The binder covered a largely helical surface of the target, a protein from the Pseudomonas prophage PssSM-01. Together with its adjoining loops, this surface presented a mixture of aromatic, small polar and charged side chains.

Target sequence: MEIDIAITAKLPREQAEALLQTLRADYSAQFNEHWYDDRFRMIPEGLRHGSLLAAFPVMAAQKRLIGALKHSLGEGK

Starting sequence of the 80-residue minibinder: SNYKYLVKFRGRAYDFETYEEAKRFLEENGIYFEDFDHSLVERVYFYVDDDGELWVAYRPKPGAKPFRPVSPPSYPKKKQ

A model of the two together, with the target as the first chain:
Amino acid sequence: MEIDIAITAKLPREQAEALLQTLRADYSAQFNEHWYDDRFRMIPEGLRHGSLLAAFPVMAAQKRLIGALKHSLGEGK
Amino acid sequence: SNYKYLVKFRGRAYDFETYEEAKRFLEENGIYFEDFDHSLVERVYFYVDDDGELWVAYRPKPGAKPFRPVSPPSYPKKKQ
Repeated sequence: MEIDIAITAKLPREQAEALLQTLRADYSAQFNEHWYDDRFRMIPEGLRHGSLLAAFPVMAAQKRLIGALKHSLGEGK
Repeated sequence: SNYKYLVKFRGRAYDFETYEEAKRFLEENGIYFEDFDHSLVERVYFYVDDDGELWVAYRPKPGAKPFRPVSPPSYPKKKQ
């Protein structure tokens, strides 16, 4: 797909784990900051998460990276 | 029918009057997290995403001082 950017990097396990921890903390902070903010609070909760990710591309990217790191590290199974 | 604690899990919303009820529901479904101070909040929203990851947001009581959006619940979940 011409609009997707593929990124490949090799990280020692320790660095991948640290990055995952940081991404989770950052994503959690953003989720908390925005969920009841005036911009989003009127959106039905079933639709609000998608609206949040559409409004903040960095959050969408972080969520994808969190999933990829979890998969590569064997976490969450 | 609303309450202080809302859980979104597998596309369904569940309302609970007490924190203990919401926590028990989440634990029964394999979702664990550290307790946190919710005495100054009007509403807590527990969102379990498609990957089973828990995310939490909360709404301060009217007139309550703002608090940092990075406060609990923490990740990873306890108990594991």

All structures and effects on binding were computed, not measured. Each variant was made from the baseline, the best design up to that point, and compared with it. The first baseline was the starting design, which could not be placed on the target with confidence.

A57G in the binder's fourth strand, combined with P69F in a loop, was predicted to impair binding. Neither the baseline nor the variant had a reliable pose, so no contacts explained the result. Adding glycine and removing proline both tend to loosen a backbone, which may have contributed. Neither substitution was kept.

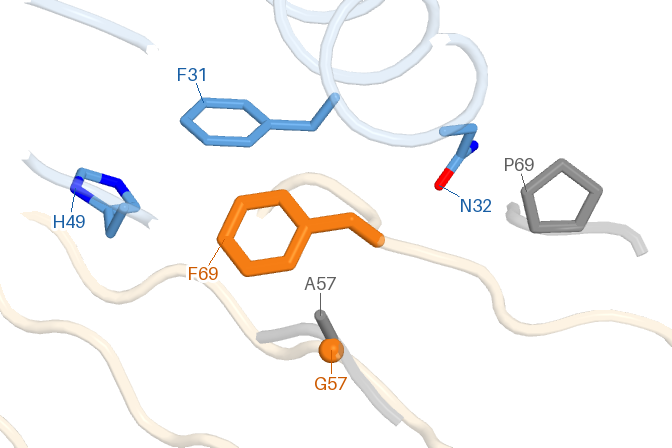
A57G and P69F near target F31, N32 and H49, with the old binder laid onto the new pose, old side chains in gray, new ones in orange and target residues in blue. Here and below, any dashes link polar atoms that lie close in one sampled model; only those that persist from model to model count as bonds in the text.

The variant carrying Y45K and A57H was predicted to bind worse. It exchanged an aromatic ring on the third strand for a flexible, positively charged chain and enlarged a small side chain on the fourth. With both poses uncertain, the loss could not be traced to either change.

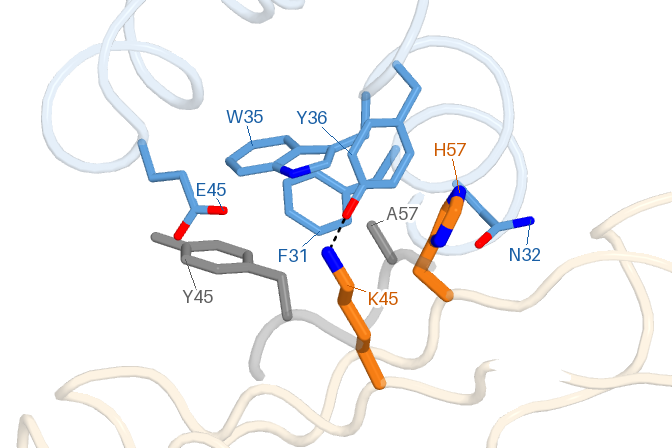
A57H and Y45K with target F31, N32, W35, Y36 and E45.

Together, E53Y and R59V were predicted to impair binding. Both removed a charge from the fourth strand, but again no dependable interface was available to interpret. The starting design remained the baseline.

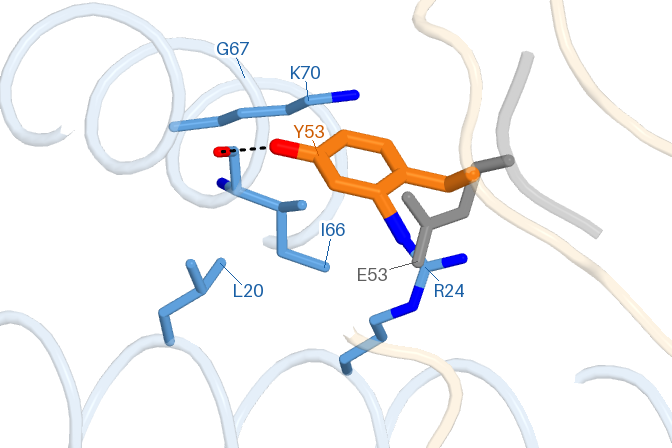
E53Y with target L20, R24, I66, G67 and K70.

K8F in the first strand, paired with K78L in the C-terminal loop, was predicted to improve binding. The binder now adopted a defined pose, in which its F8 lay against target G46 and its L78 made no consistent contact. Glycine leaves the backbone accessible to a flat ring, making F8 a plausible source of the gain, although the substitutions were not tested separately. Both were carried forward.

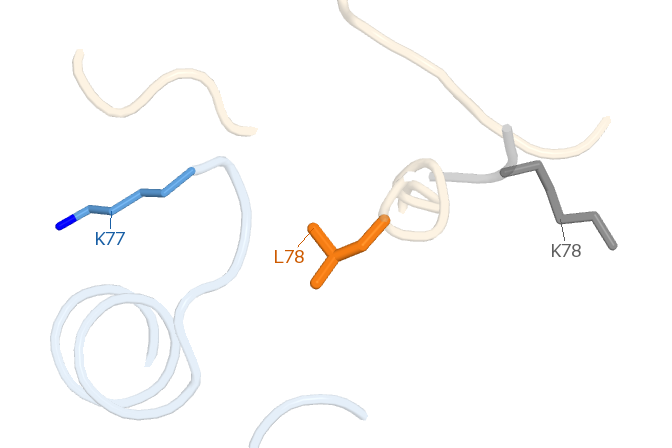
K78L and target K77, with the old binder laid onto the new pose.

V70N with L78F left predicted binding about the same. Binder loop position 70 had no lasting contact as either valine or asparagine. F78, unlike the leucine, reached target E17, L20, L73 and E75, but this added packing came with no net advantage, and the baseline was retained.

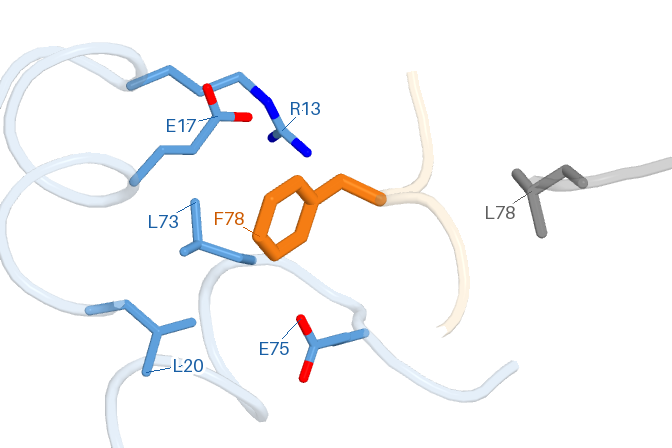
L78F with target R13, E17, L20, L73 and E75, the old binder superposed on the new pose.

With D51Q and A57Y, the binder was predicted to bind far worse. In the baseline, its loop residue D51 formed a salt bridge with target K63 and a backbone hydrogen bond to target K70, while its A57 nestled against target F31, W35 and Y36. The variant could not be placed reliably. Loss of the charge pair, crowding by the tyrosine, or both could have been responsible.

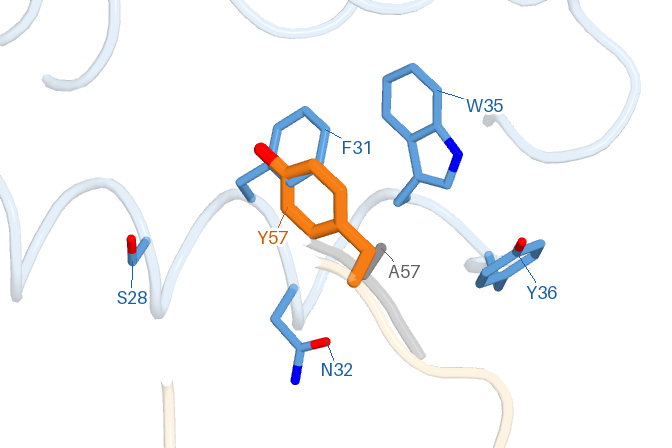
A57Y among target S28, F31, N32, W35 and Y36, with the variant laid onto the earlier pose.

W55E, on the fourth strand, was predicted to impair binding. The tryptophan had rested against target R24, Y27, S28, F31 and I66, whereas the glutamate variant had no dependable pose. Although a carboxylate might in principle pair with target R24, it was probably a poor replacement for a broad ring over the aromatic and aliphatic parts of this patch.

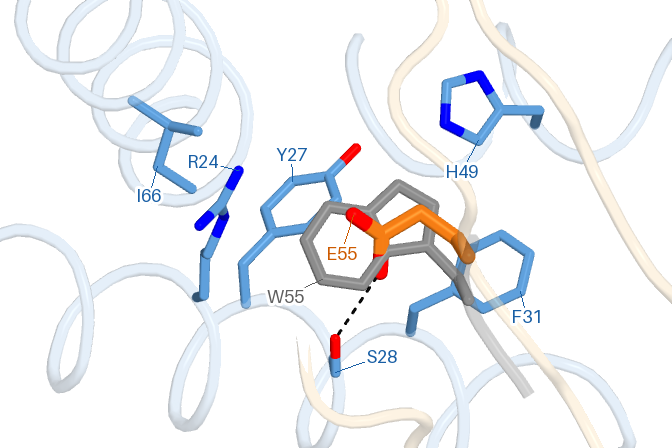
W55E with target R24, Y27, S28, F31, H49 and I66.

The W55M variant was predicted to bind worse, and its placement was uncertain. Methionine preserved the nonpolar character of the position, so hydrophobicity alone appeared insufficient. The size and rigidity of the indole probably helped it span the target surface from R24 to I66.

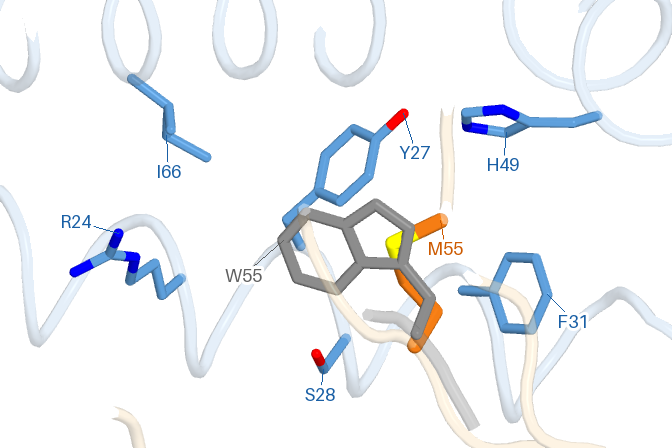
W55M beside target R24, Y27, S28, F31, H49 and I66.

Combining W55I with R59L was predicted to impair binding. Binder I55 still touched target Y27, S28 and F31 but no longer reached R24 or I66. Binder L59 kept the arginine's packing against target Y36 while removing a positive charge close to target R41. Elsewhere, binder A57, Y58 and P72 lost their packing against target Y36, N32 and A25, respectively. Reduced coverage at position 55 may have outweighed any relief of repulsion, in keeping with the other replacements of W55, but the effect of R59L alone remained unknown.

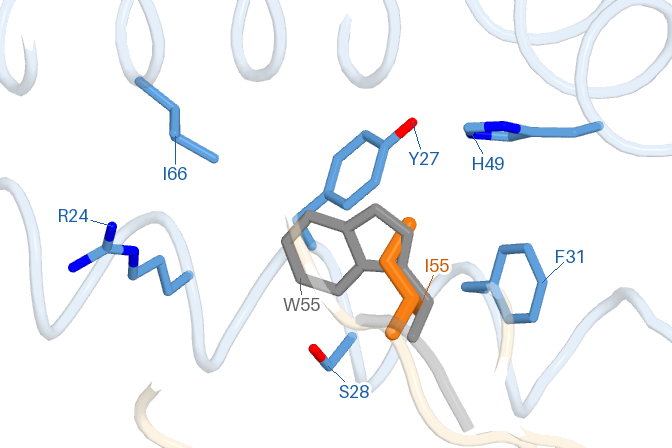
W55I with target R24, Y27, S28, F31, H49 and I66.

A57W was predicted to impair binding severely. The alanine methyl group had fitted against target F31, W35 and Y36, and with tryptophan no reliable pose remained. Because the target already supplied large rings here, it probably left little room for another. Tyrosine and histidine had also appeared at this position in poorer variants, as had glycine, which offers no methyl group to pack, though each came with a second substitution.

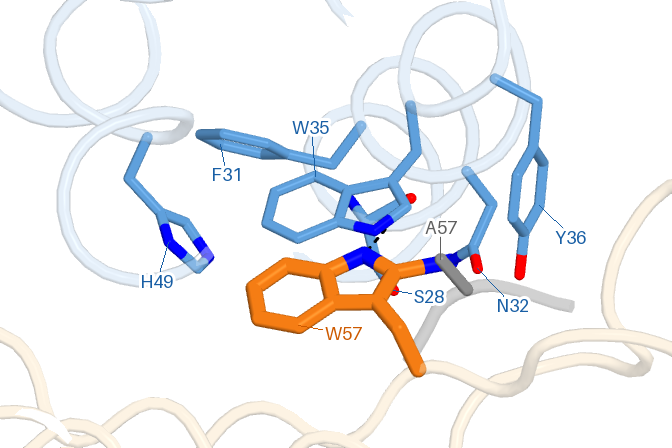
A57W among target S28, F31, N32, W35, Y36 and H49.

The binder bearing D49Y on its third strand was predicted to bind much worse. The aspartate had both packed against target K63 and formed a salt bridge with it, while the variant's position on the target was unresolved. A bulky, neutral ring could not reproduce that charge pairing and may also have been hard to accommodate.

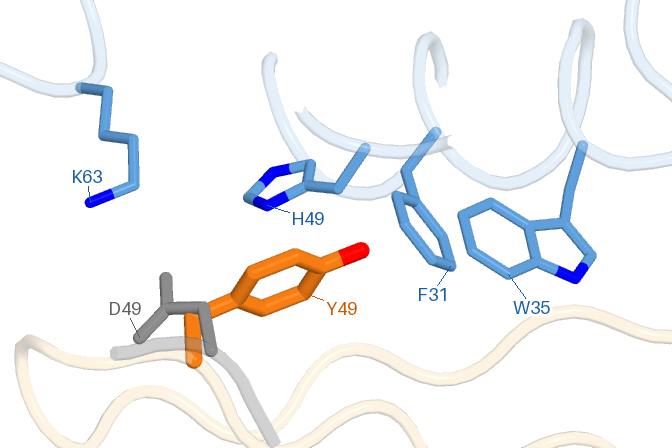
D49Y with target F31, W35, H49 and K63, the variant superposed on the earlier pose.

Y47F was predicted to impair binding. Binder Y47, on the third strand, lay against target F31, W35 and H49, and removing only its hydroxyl left the pose uncertain. No hydrogen bond to the target had been identified for that group, so the contacts did not explain the preference for tyrosine.

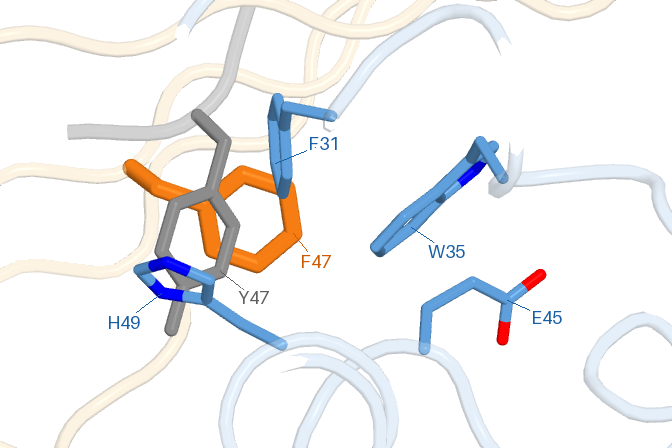
Y47F beside target F31, W35, E45 and H49.

The E53A variant was predicted to bind far worse. From the binder's fourth strand, the glutamate had formed salt bridges with target R24 and K70 and had also rested against that lysine. With alanine, no trustworthy pose emerged. A short, neutral side chain could pair with neither positive charge, which suggested that the glutamate had anchored this part of the interface.

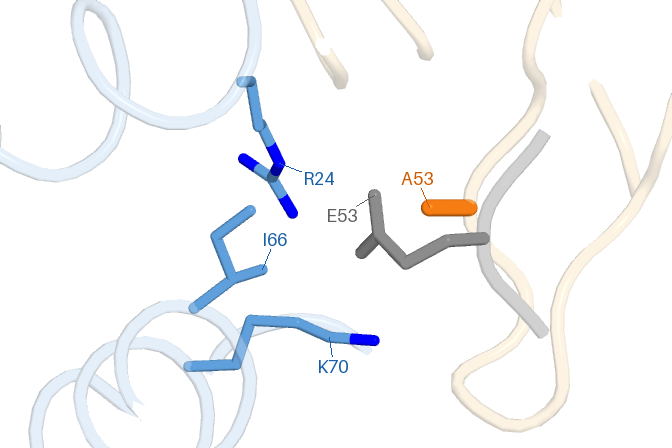
E53A with target R24, I66 and K70, the variant laid onto the earlier pose.

Y45H was predicted to improve binding greatly. The histidine preserved the tyrosine's packing against target W35, Y36 and E45 and added hydrogen bonds to W35 and Y36, although binder P72 lost contact with target A25. The smaller imidazole ring, whose nitrogens can donate or accept hydrogen bonds, probably suited these partly polar aromatic residues better. As the only substitution, Y45H accounted for the gain, and it joined K8F and K78L in the baseline.

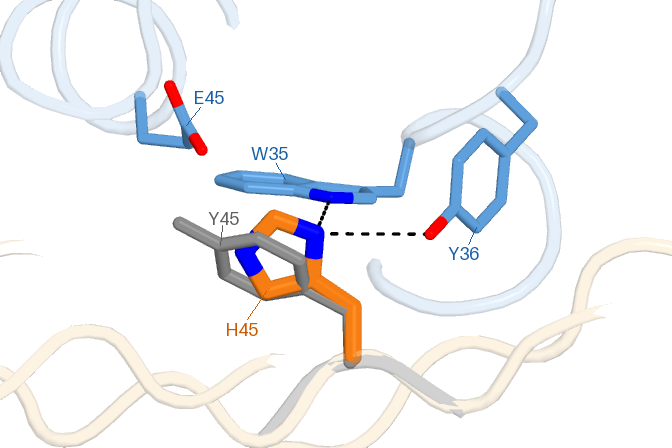
Y45H with target W35, Y36 and E45.

The variant combining D51L and Y58V was predicted to bind better. Binder L51 gave up the aspartate's salt bridge to target K63, instead lying against K63 and G67 and making a backbone hydrogen bond to target K70. On the fourth strand, V58 kept the backbone hydrogen bond to target N32 but lost the tyrosine's packing there. Neighboring contacts also shifted: binder D50 replaced D49 as a charge partner of target K63, and binder E53 and W55 gained packing against target I66. Leucine may have helped the loop settle on the helix while a neighbor supplied the charge, but neither substitution was isolated. Both were carried forward.

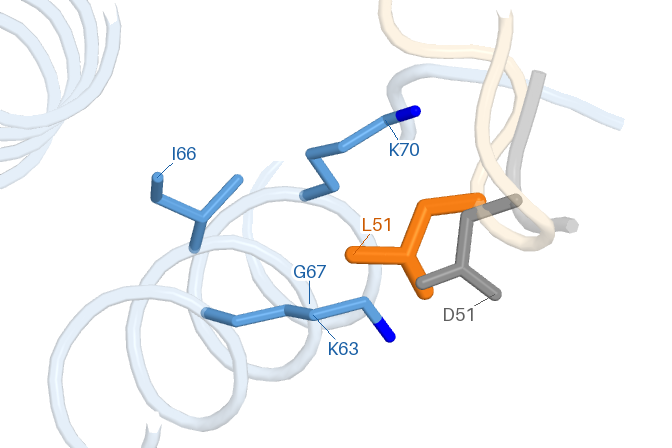
D51L with target K63, I66, G67 and K70.

D49Q together with L78Y was predicted to impair binding severely, and the pose became uncertain. In the baseline, binder D49 only grazed target H49 and K63, and binder L78 had no persistent contact, so direct interactions did not explain so large a loss. The aspartate may have mattered through its charge or by shaping the adjoining loop.

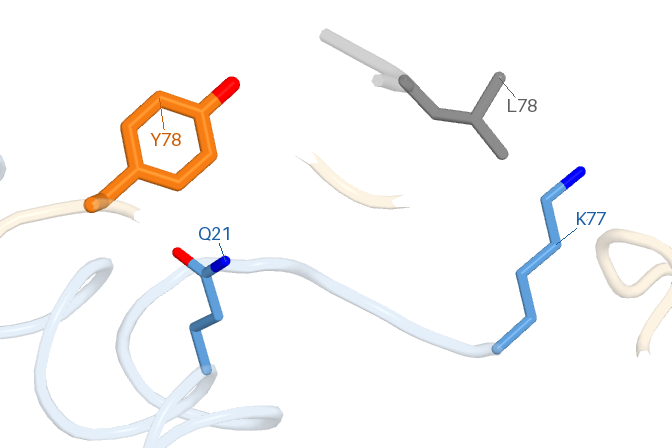
L78Y near target Q21 and K77, with the variant superposed on the earlier pose.

With Y47I and D49Q, the binder was predicted to bind far worse and could no longer be positioned reliably. Isoleucine removed the ring that had lain against target F31, W35 and H49, while glutamine removed a negative charge near target K63. Either could have been costly, since every variant altering one of these positions had fared worse than its baseline.

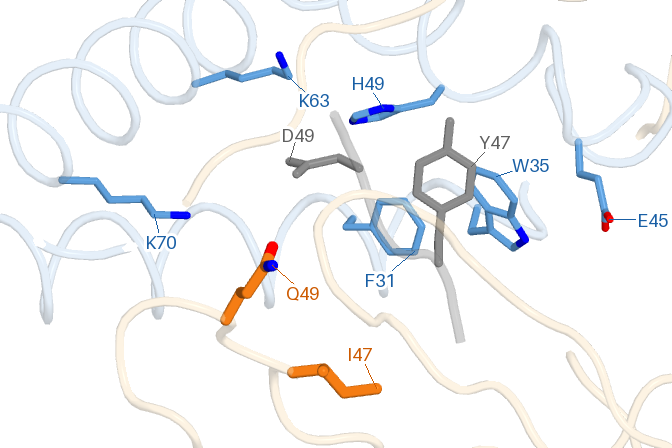
Y47I and D49Q with target F31, W35, E45, H49, K63 and K70, the variant laid onto the earlier pose.

L51M with K77H left predicted binding essentially unchanged. Methionine retained the leucine's packing against target K63 and G67 and its backbone hydrogen bond to K70, and additionally reached I66. Binder loop position 77 made no regular contact as lysine or histidine. Position 51 thus appeared to accept either nonpolar chain, and neither substitution was adopted.

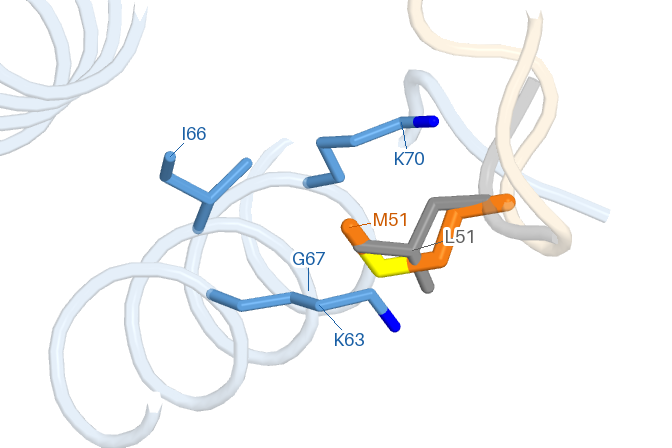
L51M with target K63, I66, G67 and K70.

The best design overall carried K8F, Y45H, D51L, Y58V and K78L. It was predicted to bind far better than the starting design, with a confidently modelled interface.

Final sequence: SNYKYLVFFRGRAYDFETYEEAKRFLEENGIYFEDFDHSLVERVHFYVDDLGELWVAVRPKPGAKPFRPVSPPSYPKLKQ

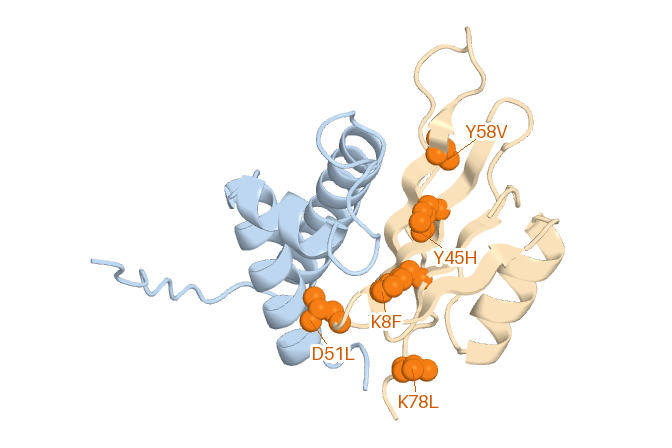
The final complex, with the target in pale blue, the binder in pale orange and the side chains that differ from the start as orange spheres.

Overall, the predictions favored a binder that laid its third and fourth strands across the target's aromatic patch at F31, W35 and Y36. The preferred binder side chains were a hydrogen-bonding histidine at 45, tyrosine at 47, a broad tryptophan at 55 and a small alanine at 57. Near target R24, K63 and K70, the predictions favored acidic residues, with binder E53 and D50 forming salt bridges and D49 retained nearby. Leucine or methionine at binder position 51 and phenylalanine at 8 were compatible with better predicted binding, although none was tested alone. The changes to avoid, by these predictions, were adding bulk at 57, shrinking 55, replacing Y47 even with phenylalanine, and removing the charge at 49 or 53.